# A minibinder against a Stackebrandtia polyketide cyclase family protein

The starting design was a minibinder of 65 residues that laid three strands against its target, with its loops reaching toward a helical region. The target was a Stackebrandtia protein annotated as "polyketide cyclase / dehydrase and lipid transport", or possibly one domain of it.

Target sequence: MTQLDLILETYVHATSESVAGAVSEPGFARELWPLWSVVVSEDRGPLGVRWLLDDARYSGSTEVWVEAVASDACVLHTFVRVDRRGGSVSAWRRRRVRDRMVKTLWRFKDDVEGRVAHSGG

Starting binder sequence: MSAEEALELIGQQLAKLLLDDPDFQQFILRFKVPDDDDDDLSEYIVVVTRSRSKDRASVHVYEKQ

Structure prediction before any mutation:
Amino acid sequence: MTQLDLILETYVHATSESVAGAVSEPGFARELWPLWSVVVSEDRGPLGVRWLLDDARYSGSTEVWVEAVASDACVLHTFVRVDRRGGSVSAWRRRRVRDRMVKTLWRFKDDVEGRVAHSGG
Amino acid sequence: MSAEEALELIGQQLAKLLLDDPDFQQFILRFKVPDDDDDDLSEYIVVVTRSRSKDRASVHVYEKQ
């Protein structure tokens, strides 16, 4: 059973290759989860990335999964499954993590879509 | 009326709701629709997204293969 369990979906009007490349950039996880130092546990290429969190205060995993819905459109699925060691995750903490992710993923969507629009239409 | 046409109409209504409330930026909905053939279900994804200018919304209906 996971104390903090979040799932978010984000539509990105871009190819799965563009989205997968962008989620693999070093700053992506840091922007999404500034509270945690996650380490890539599995790079799934065009399907996404899995990260592991294992520090003194938190343990668990995060993941993004890139679902191609058309040749130029994806739904990006973002997962968080994290436990606080020796305690629990408050409803307030959960909301702040979720709100940060929503804002950051929207900005990510805009950035990726802006790159595609400029590079060739 | 086809499923795609019905889902487009649903998406347009959701676009009106989205534009009425500035807190909404996007809706993503999944529909499993019975196929006339066999027991298979067709999956559709309806995406309603606020434009960068924030005064319009786009509607996309995708049939998942």
């Amino acid at each position: 059973m996971t104390q903090l369990d979040l799932i978010l979906e984000t539509y990105v009007h871009a190819t799965s290759e563009s989205v997968a490349g962008a989620v693999s950039e070093p700053g992506f996880a840091r922007e999404l989860w500034p509270l945690w130092s996650v380490v890539v546990s599995e790079d799934r290429g065009p399907l996404g990335v899995r990260w592991l969190l294992d520090d003194a205060r938190y343990s668990g995993s995060t993941e993004v999964w890139v679902e191609a819905v058309a040749s130029d459109a994806c739904v990006l699925h973002t997962f968080v499954r994290v436990d606080r060691r020796g305690g629990s995750v408050s409803a307030w903490r959960r909301r702040r993590v979720r709100d940060r992710m929503v804002k950051t993923l929207w900005r990510f969507k805009d950035d990726v879509e802006g790159r595609v629009a400029h590079s060739g239409g | 009326m086809s499923a795609e046409e019905a889902l487009e109409l649903i998406g347009q209504q959701l676009a009106k709701l989205l534009l009425d409330d500035p807190d909404f930026q996007q809706f993503i909905l999944r529909f499993k629709v019975p196929d006339d053939d066999d027991d298979d279900l067709s999956e559709y994804i309806v995406v309603v997204t606020r434009s960068r200018s924030k005064d319009r919304a786009s509607v996309h209906v995708y049939e998942k293969q």

All structures and changes in binding described here were computed, and none was measured at the bench.

On the target's strands, Tyr11 was surrounded by the binder's Gln26, Ile28, Val47, His60 and Tyr62, while Val69 met the binder's Ile45 and Tyr62. The target's acidic Glu9 and Glu67 paired with the binder's Arg30, and Glu67 also with its Lys64. On the helical side, the binder's Gln25 and Gln26 rested against the target's Trp106, and its Arg52 reached the target's Asp110.

Each mutant was built on the best design so far, called the reference, and compared with it.

## Around the target's Tyr11 and Glu9

The first swap, V47W, was predicted to diminish binding greatly. Val47, on the binder's second strand, had lain against the target's Tyr11. With tryptophan there, the binder could not be placed reliably, so there were no new contacts to interpret. The likely inference was that the large indole ring did not fit the space.

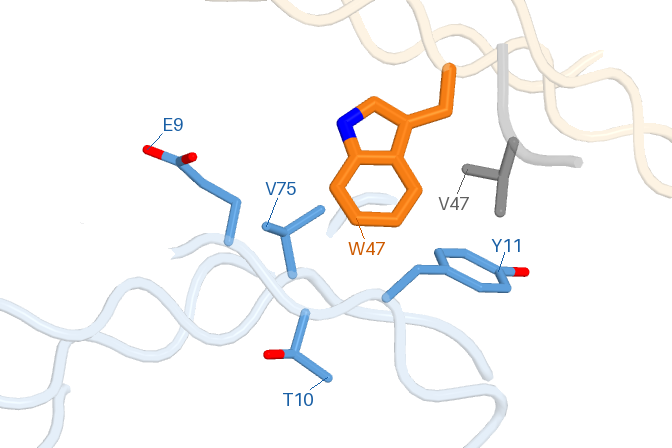
The V47W swap is shown with the old side chain in gray, the new one in orange, and the target's Glu9, Thr10, Tyr11 and Val75 in blue. Each close-up shows one of several predicted models, with close polar atoms joined by dashes; the text follows the consensus of the predictions, so the two can differ.

R30K, on the binder's first strand, was predicted to diminish binding. Arg30 had formed salt bridges with the target's Glu9 and Glu67 and a hydrogen bond to its His77, whereas lysine only grazed Glu67. The charge was the same, so shape probably mattered: arginine's broad guanidinium group can engage several partners at once, which is harder for lysine's single amino group.

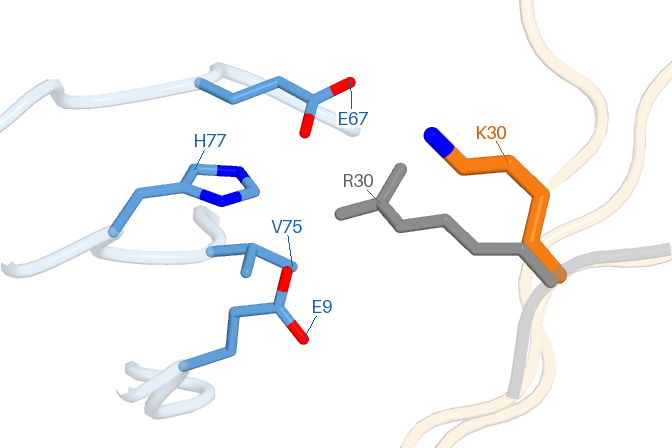
R30K is shown with the target's Glu9, Glu67, Val75 and His77.

On the same strand, Q26R was predicted to diminish binding sharply. Gln26 had hydrogen-bonded to the backbone of the target's Tyr11 and nestled against both Tyr11 and Trp106. The arginine mutant gave no trustworthy arrangement of the complex. Perhaps a longer, charged side chain could not be accommodated so near the target's backbone.

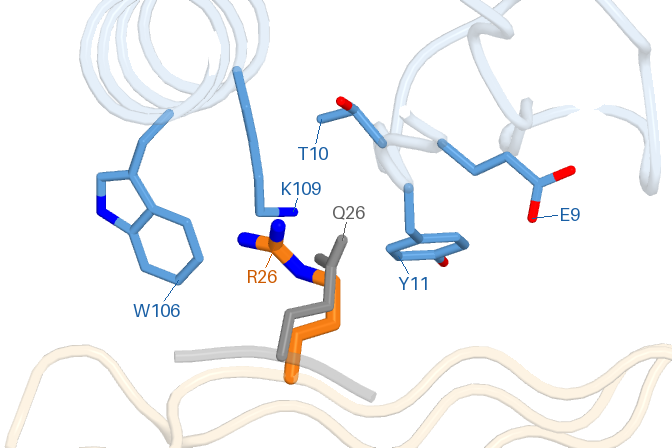
Q26R appears among the target's Glu9, Thr10, Tyr11, Trp106 and Lys109.

## The binder's loops and the target's Trp106

Q25N shortened the neighboring loop residue by one methylene group and was predicted to boost binding. Asparagine leaned on the target's Trp106 just as glutamine had. Elsewhere, the binder's Thr49 came against the target's Tyr11, and its Arg30 lost the hydrogen bond to His77. That suggested a small resettling of the binder, though the contacts did not clearly explain the gain. This mutant became the reference.

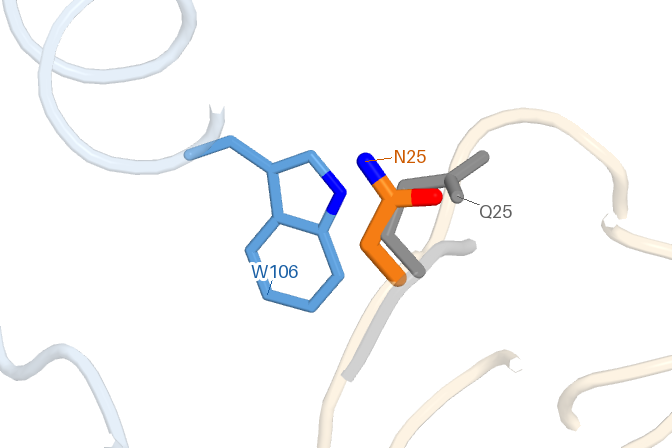
Q25N is shown beside the target's Trp106.

D38G left predicted binding essentially unchanged. Neither aspartate nor glycine at this binder loop position made lasting contact with the target. The hydrogen bond from the binder's Arg30 to the target's His77 returned without evident benefit, and the swap was not kept.

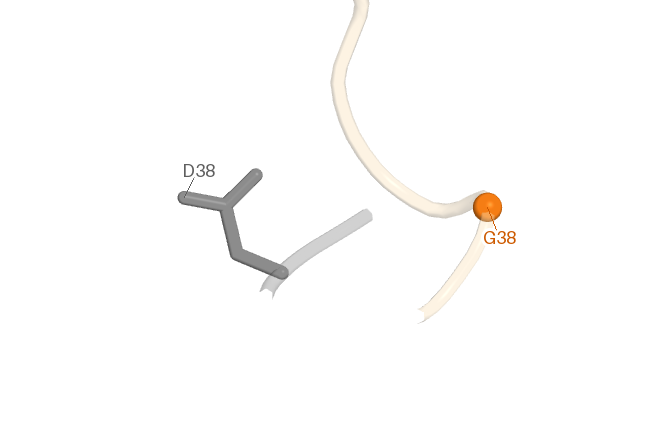
D38G is shown with the old binder laid onto the new pose and no target residue near enough to draw.

The next mutant combined T49V and R50K on the second strand, and the pair was predicted to boost binding. Thr49 had touched the target's Tyr11, while valine touched both Tyr11 and Trp106. Position 50 only brushed Trp106, whether as arginine or lysine. Trading threonine's hydroxyl for a methyl group plausibly suited a spot between two aromatic rings, but the swaps came together, so neither could take the credit alone. Both were carried into the new reference.

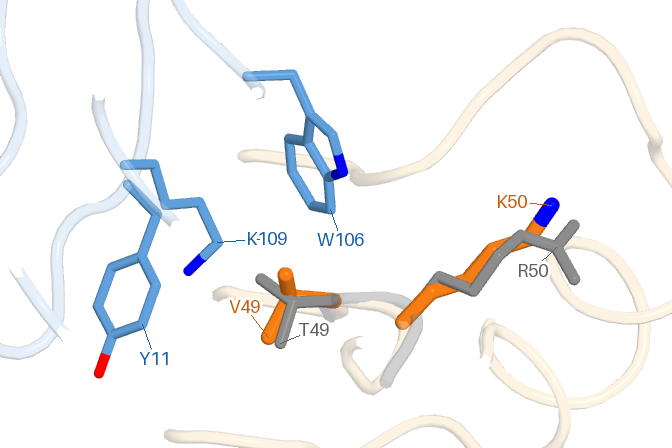
T49V and R50K are shown with the target's Tyr11, Trp106 and Lys109.

## The patch around the target's Val69

K50R together with Y62K was predicted to diminish binding greatly. The restored Arg50 remained at the fringe of the target's Trp106. Tyr62, on the binder's third strand, had hydrogen-bonded to the target's Tyr11 and covered Tyr11, Val69, Ala70 and Ala73, but lysine made only glancing contacts in that area. The binder's His60 also left Tyr11, although its Lys64 settled against the target's Glu67. The contacts pointed toward position 62, but this pair alone could not establish that.

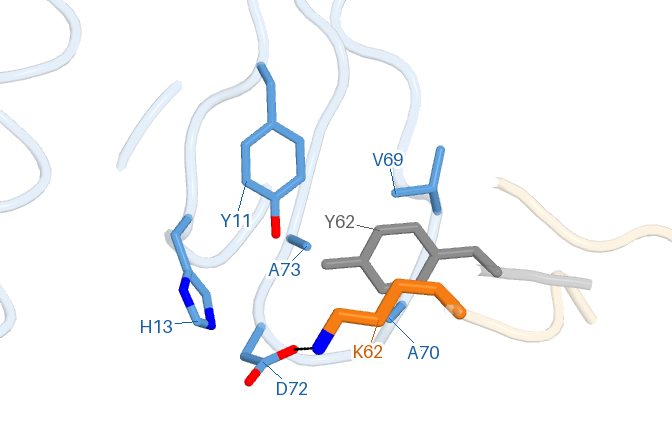
Y62K is shown with the target's Tyr11, His13, Val69, Ala70, Asp72 and Ala73.

On the second strand, I45D was predicted to diminish binding severely. Ile45 had made a hydrophobic contact with the target's Val69, which aspartate scarcely reached, and the binder's Arg30 lost its salt bridge to the target's Glu9. A carboxylate was probably doubly unsuitable here, facing a nonpolar side chain and lying near the target's acidic Glu67.

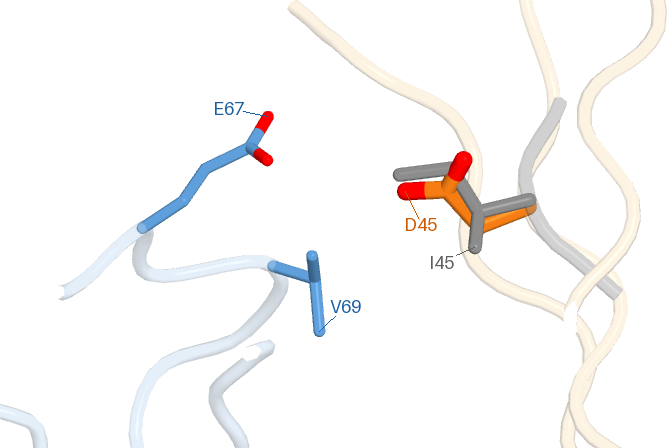
I45D appears beside the target's Glu67 and Val69.

With Y62V, binding was predicted to diminish by a wide margin. Of tyrosine's partners on the target, valine kept only Val69, and the hydrogen bond was gone. The binder's Val49 and His60 both came away from the target's Tyr11, and a salt bridge gained between its Arg52 and the target's Asp110 did not compensate. Hydrophobic character alone seemed insufficient without the reach of the ring and its hydroxyl.

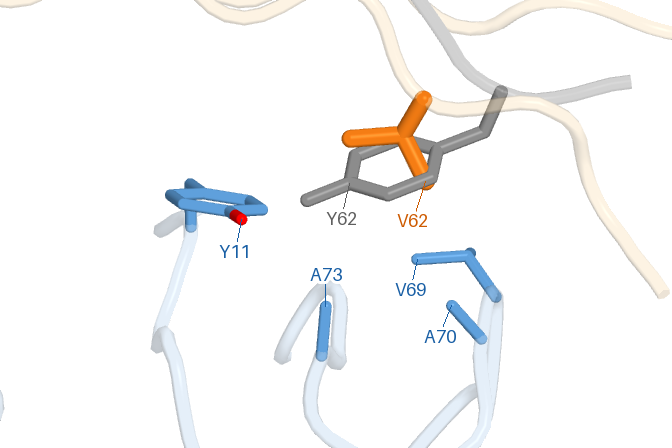
Y62V is shown with the target's Tyr11, Val69, Ala70 and Ala73.

Near the binder's C terminus, K64L made no appreciable difference to predicted binding. Lysine's salt bridge with the target's Glu67 gave way to a nonpolar contact between leucine and the target's Val69. Either the two interactions were of similar worth or neither counted for much. The reference kept Lys64.

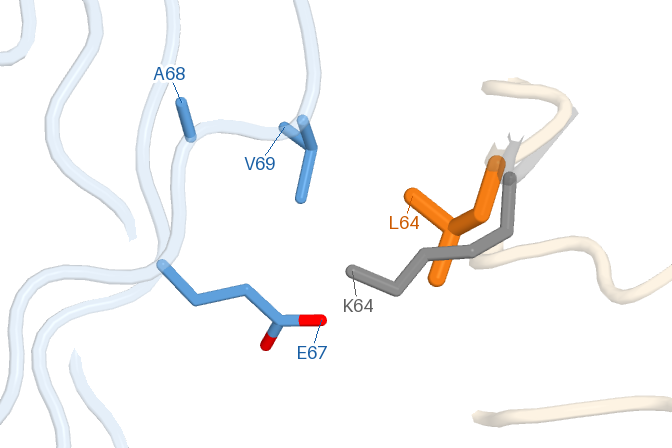
K64L is shown next to the target's Glu67, Ala68 and Val69.

Y62K, now made alone, was predicted to diminish binding greatly. Lysine touched the target's Ala70 and found a salt bridge with its Asp72, but gave up tyrosine's contacts with Tyr11, Val69 and Ala73. The binder's Ile28 and Val49 also lost contact with the target's Thr10 and Tyr11, respectively, and gains at its Arg52 and Lys64 did not offset the losses. This swap was therefore damaging without K50R, probably because an ion pair could not replace a ring spanning two target strands.

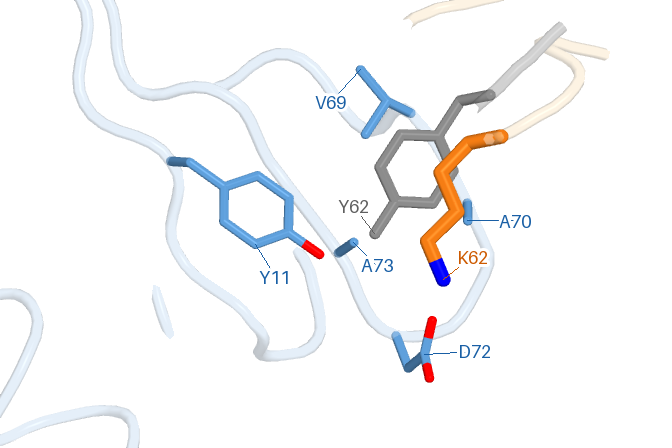
Y62K appears with the target's Tyr11, Val69, Ala70, Asp72 and Ala73.

## Between the target's strand backbone and its helical side

The swap Q26N was predicted to boost binding. In the reference, Gln26 hydrogen-bonded to the backbone of the target's Glu9 and Tyr11 and lay against Trp106. Asparagine kept both backbone bonds and let go of Trp106. Meanwhile, the binder's Asp23 gained a salt bridge with the target's Arg95 and a backbone hydrogen bond to Arg98, and its Arg52 paired with the target's Asp110. Two other contacts were lost, from the binder's Ile28 to Thr10 and from its Val49 to Trp106.

One reading was that the shorter amide satisfied the same backbone groups while letting the nearby loop settle onto the helical region. That would also fit the poor result with the longer arginine. This mutant became the reference.

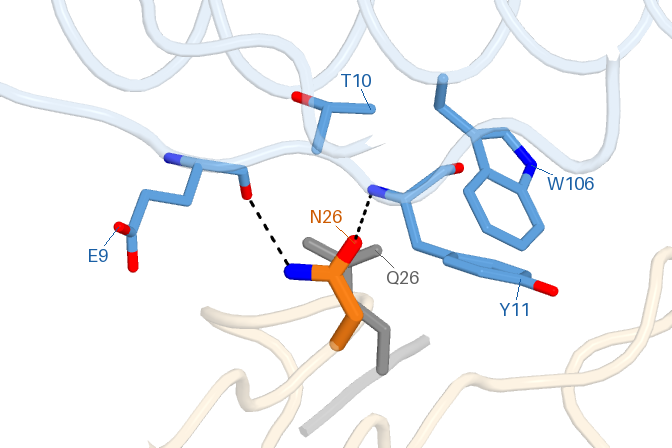
Q26N is shown with the target's Glu9, Thr10, Tyr11 and Trp106.

Two loop swaps made together, N25E and K54R, were predicted to diminish binding. Glutamate still rested on the target's Trp106, as asparagine had, but Arg54 hardly met that ring, where Lys54 had lain against it. The binder's Val49 regained contact with Trp106. The cost could have come from the longer, charged residue at 25, the looser fit at 54, or both.

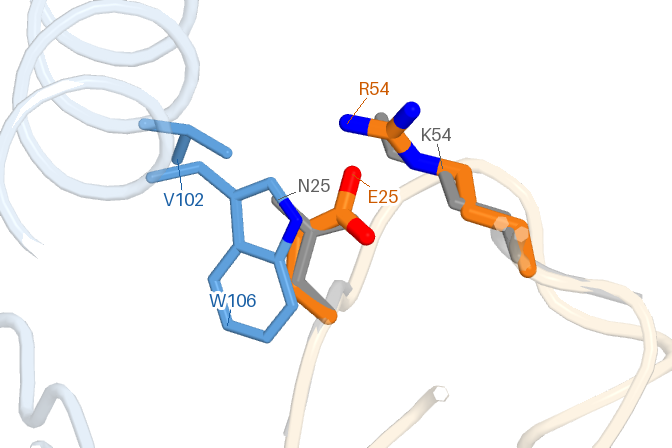
N25E and K54R are shown with the target's Val102 and Trp106.

## The binder's second strand and the loops facing the helical side

Predicted binding held steady with I45L, and the swap was not adopted. Leucine met the target's Val69 as isoleucine had. Set beside the aspartate mutant, this suggested that position 45 needed a nonpolar side chain, with its exact branching mattering little.

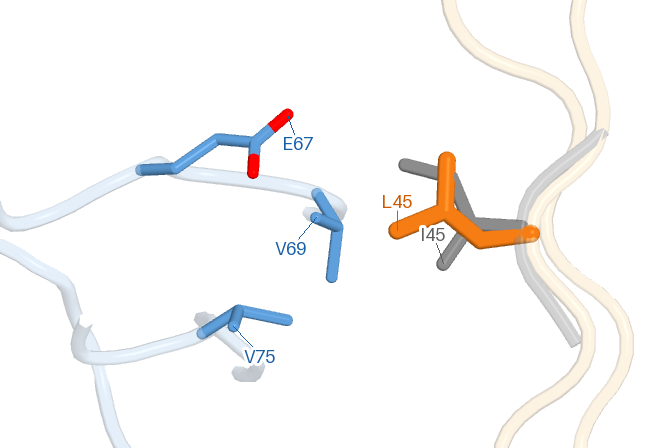
I45L appears with the target's Glu67, Val69 and Val75.

R52P was predicted neither to boost nor to diminish binding appreciably. Arg52, in a binder loop, had lain against the target's Asp110 and formed a salt bridge with it, while proline merely skimmed Trp106. The bridge apparently contributed little, as is common for ion pairs that compete with water. The reference stayed as it was.

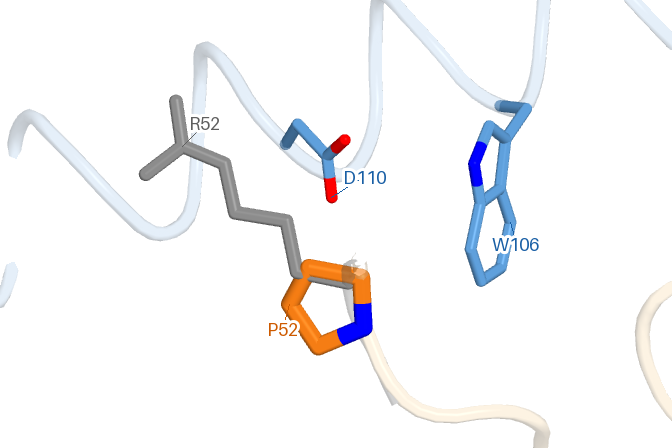
R52P is shown with the target's Trp106 and Asp110.

For V47A, predicted binding was about level with the reference. Alanine still reached the target's Tyr11, and the binder's Lys50 came against the target's Trp106. Position 47 thus seemed to tolerate a smaller side chain, although it had not accepted a much larger one. Valine was retained.

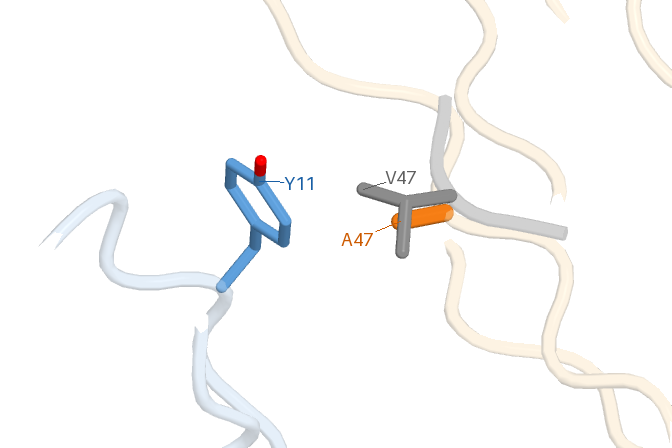
V47A is shown beside the target's Tyr11.

The loop swap D23P was predicted to diminish binding greatly. Asp23 had held the target's Arg95 through a salt bridge and Arg98 through a backbone hydrogen bond. Proline lost both and only grazed Val102, and new contacts from the binder's Val49 and Lys50 to the target's Trp106 did not make up for it. Proline removes the charge and also constrains the backbone, so either effect could have been responsible.

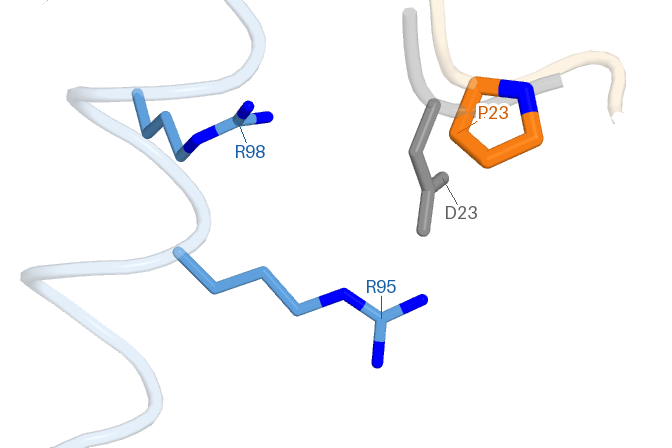
D23P appears with the target's Arg95 and Arg98.

R52K had no notable effect on predicted binding and was not kept. Lysine preserved both the close contact and the salt bridge with the target's Asp110, and the binder's Val49 again reached the target's Trp106. Together with the proline mutant, this marked position 52 as permissive.

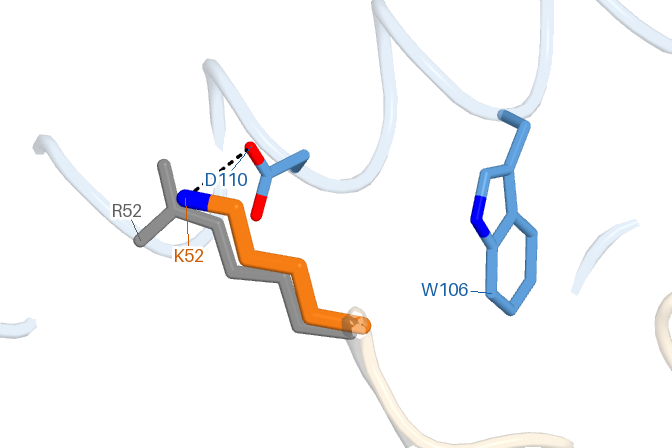
R52K is shown with the target's Trp106 and Asp110.

## The whole interface

The best design overall was the reference established by Q26N. It carried Q25N, Q26N, T49V and R50K, which together were predicted to boost binding greatly over the start, and its interface was modelled with confidence.

Final binder sequence: MSAEEALELIGQQLAKLLLDDPDFNNFILRFKVPDDDDDDLSEYIVVVVKSRSKDRASVHVYEKQ

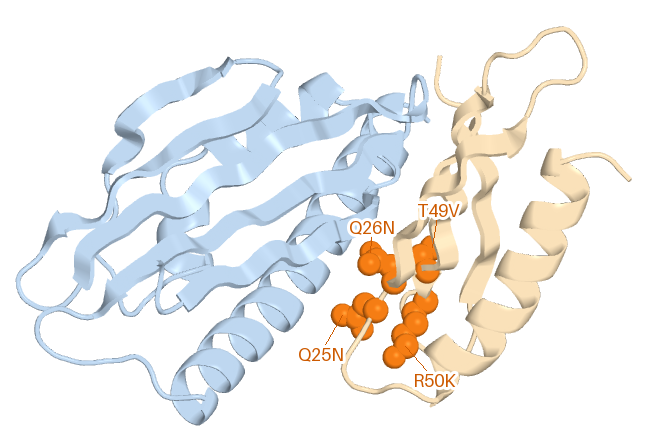
The whole final complex is shown with the target in pale blue, the binder in pale orange, and the side chains that differ from the start as orange spheres.

The predictions favored a binder that enclosed the target's Tyr11 and covered the patch around its Val69. On the binder, that meant tyrosine at 62 to span both, a nonpolar residue such as isoleucine or leucine at 45, and a small one such as valine or alanine at 47. Valine at 49 was favored as part of a pair with lysine at 50. The binder's Ile28 and His60 also lined Tyr11, but were never varied.

Among the binder's polar positions, the predictions favored asparagine at 26 for the target's strand backbone, asparagine at 25 against Trp106, arginine at 30 toward Glu67, and aspartate at 23 toward Arg95 and Arg98. Binder positions 38, 52 and 64 accepted the swaps tried, so not every modelled salt bridge needed protecting.

What the predictions disfavored in the binder was a bulky ring at 47, arginine at 26, a negative charge at 45, lysine at 30, proline at 23, glutamate at 25 combined with arginine at 54, and lysine or valine in place of the tyrosine at 62.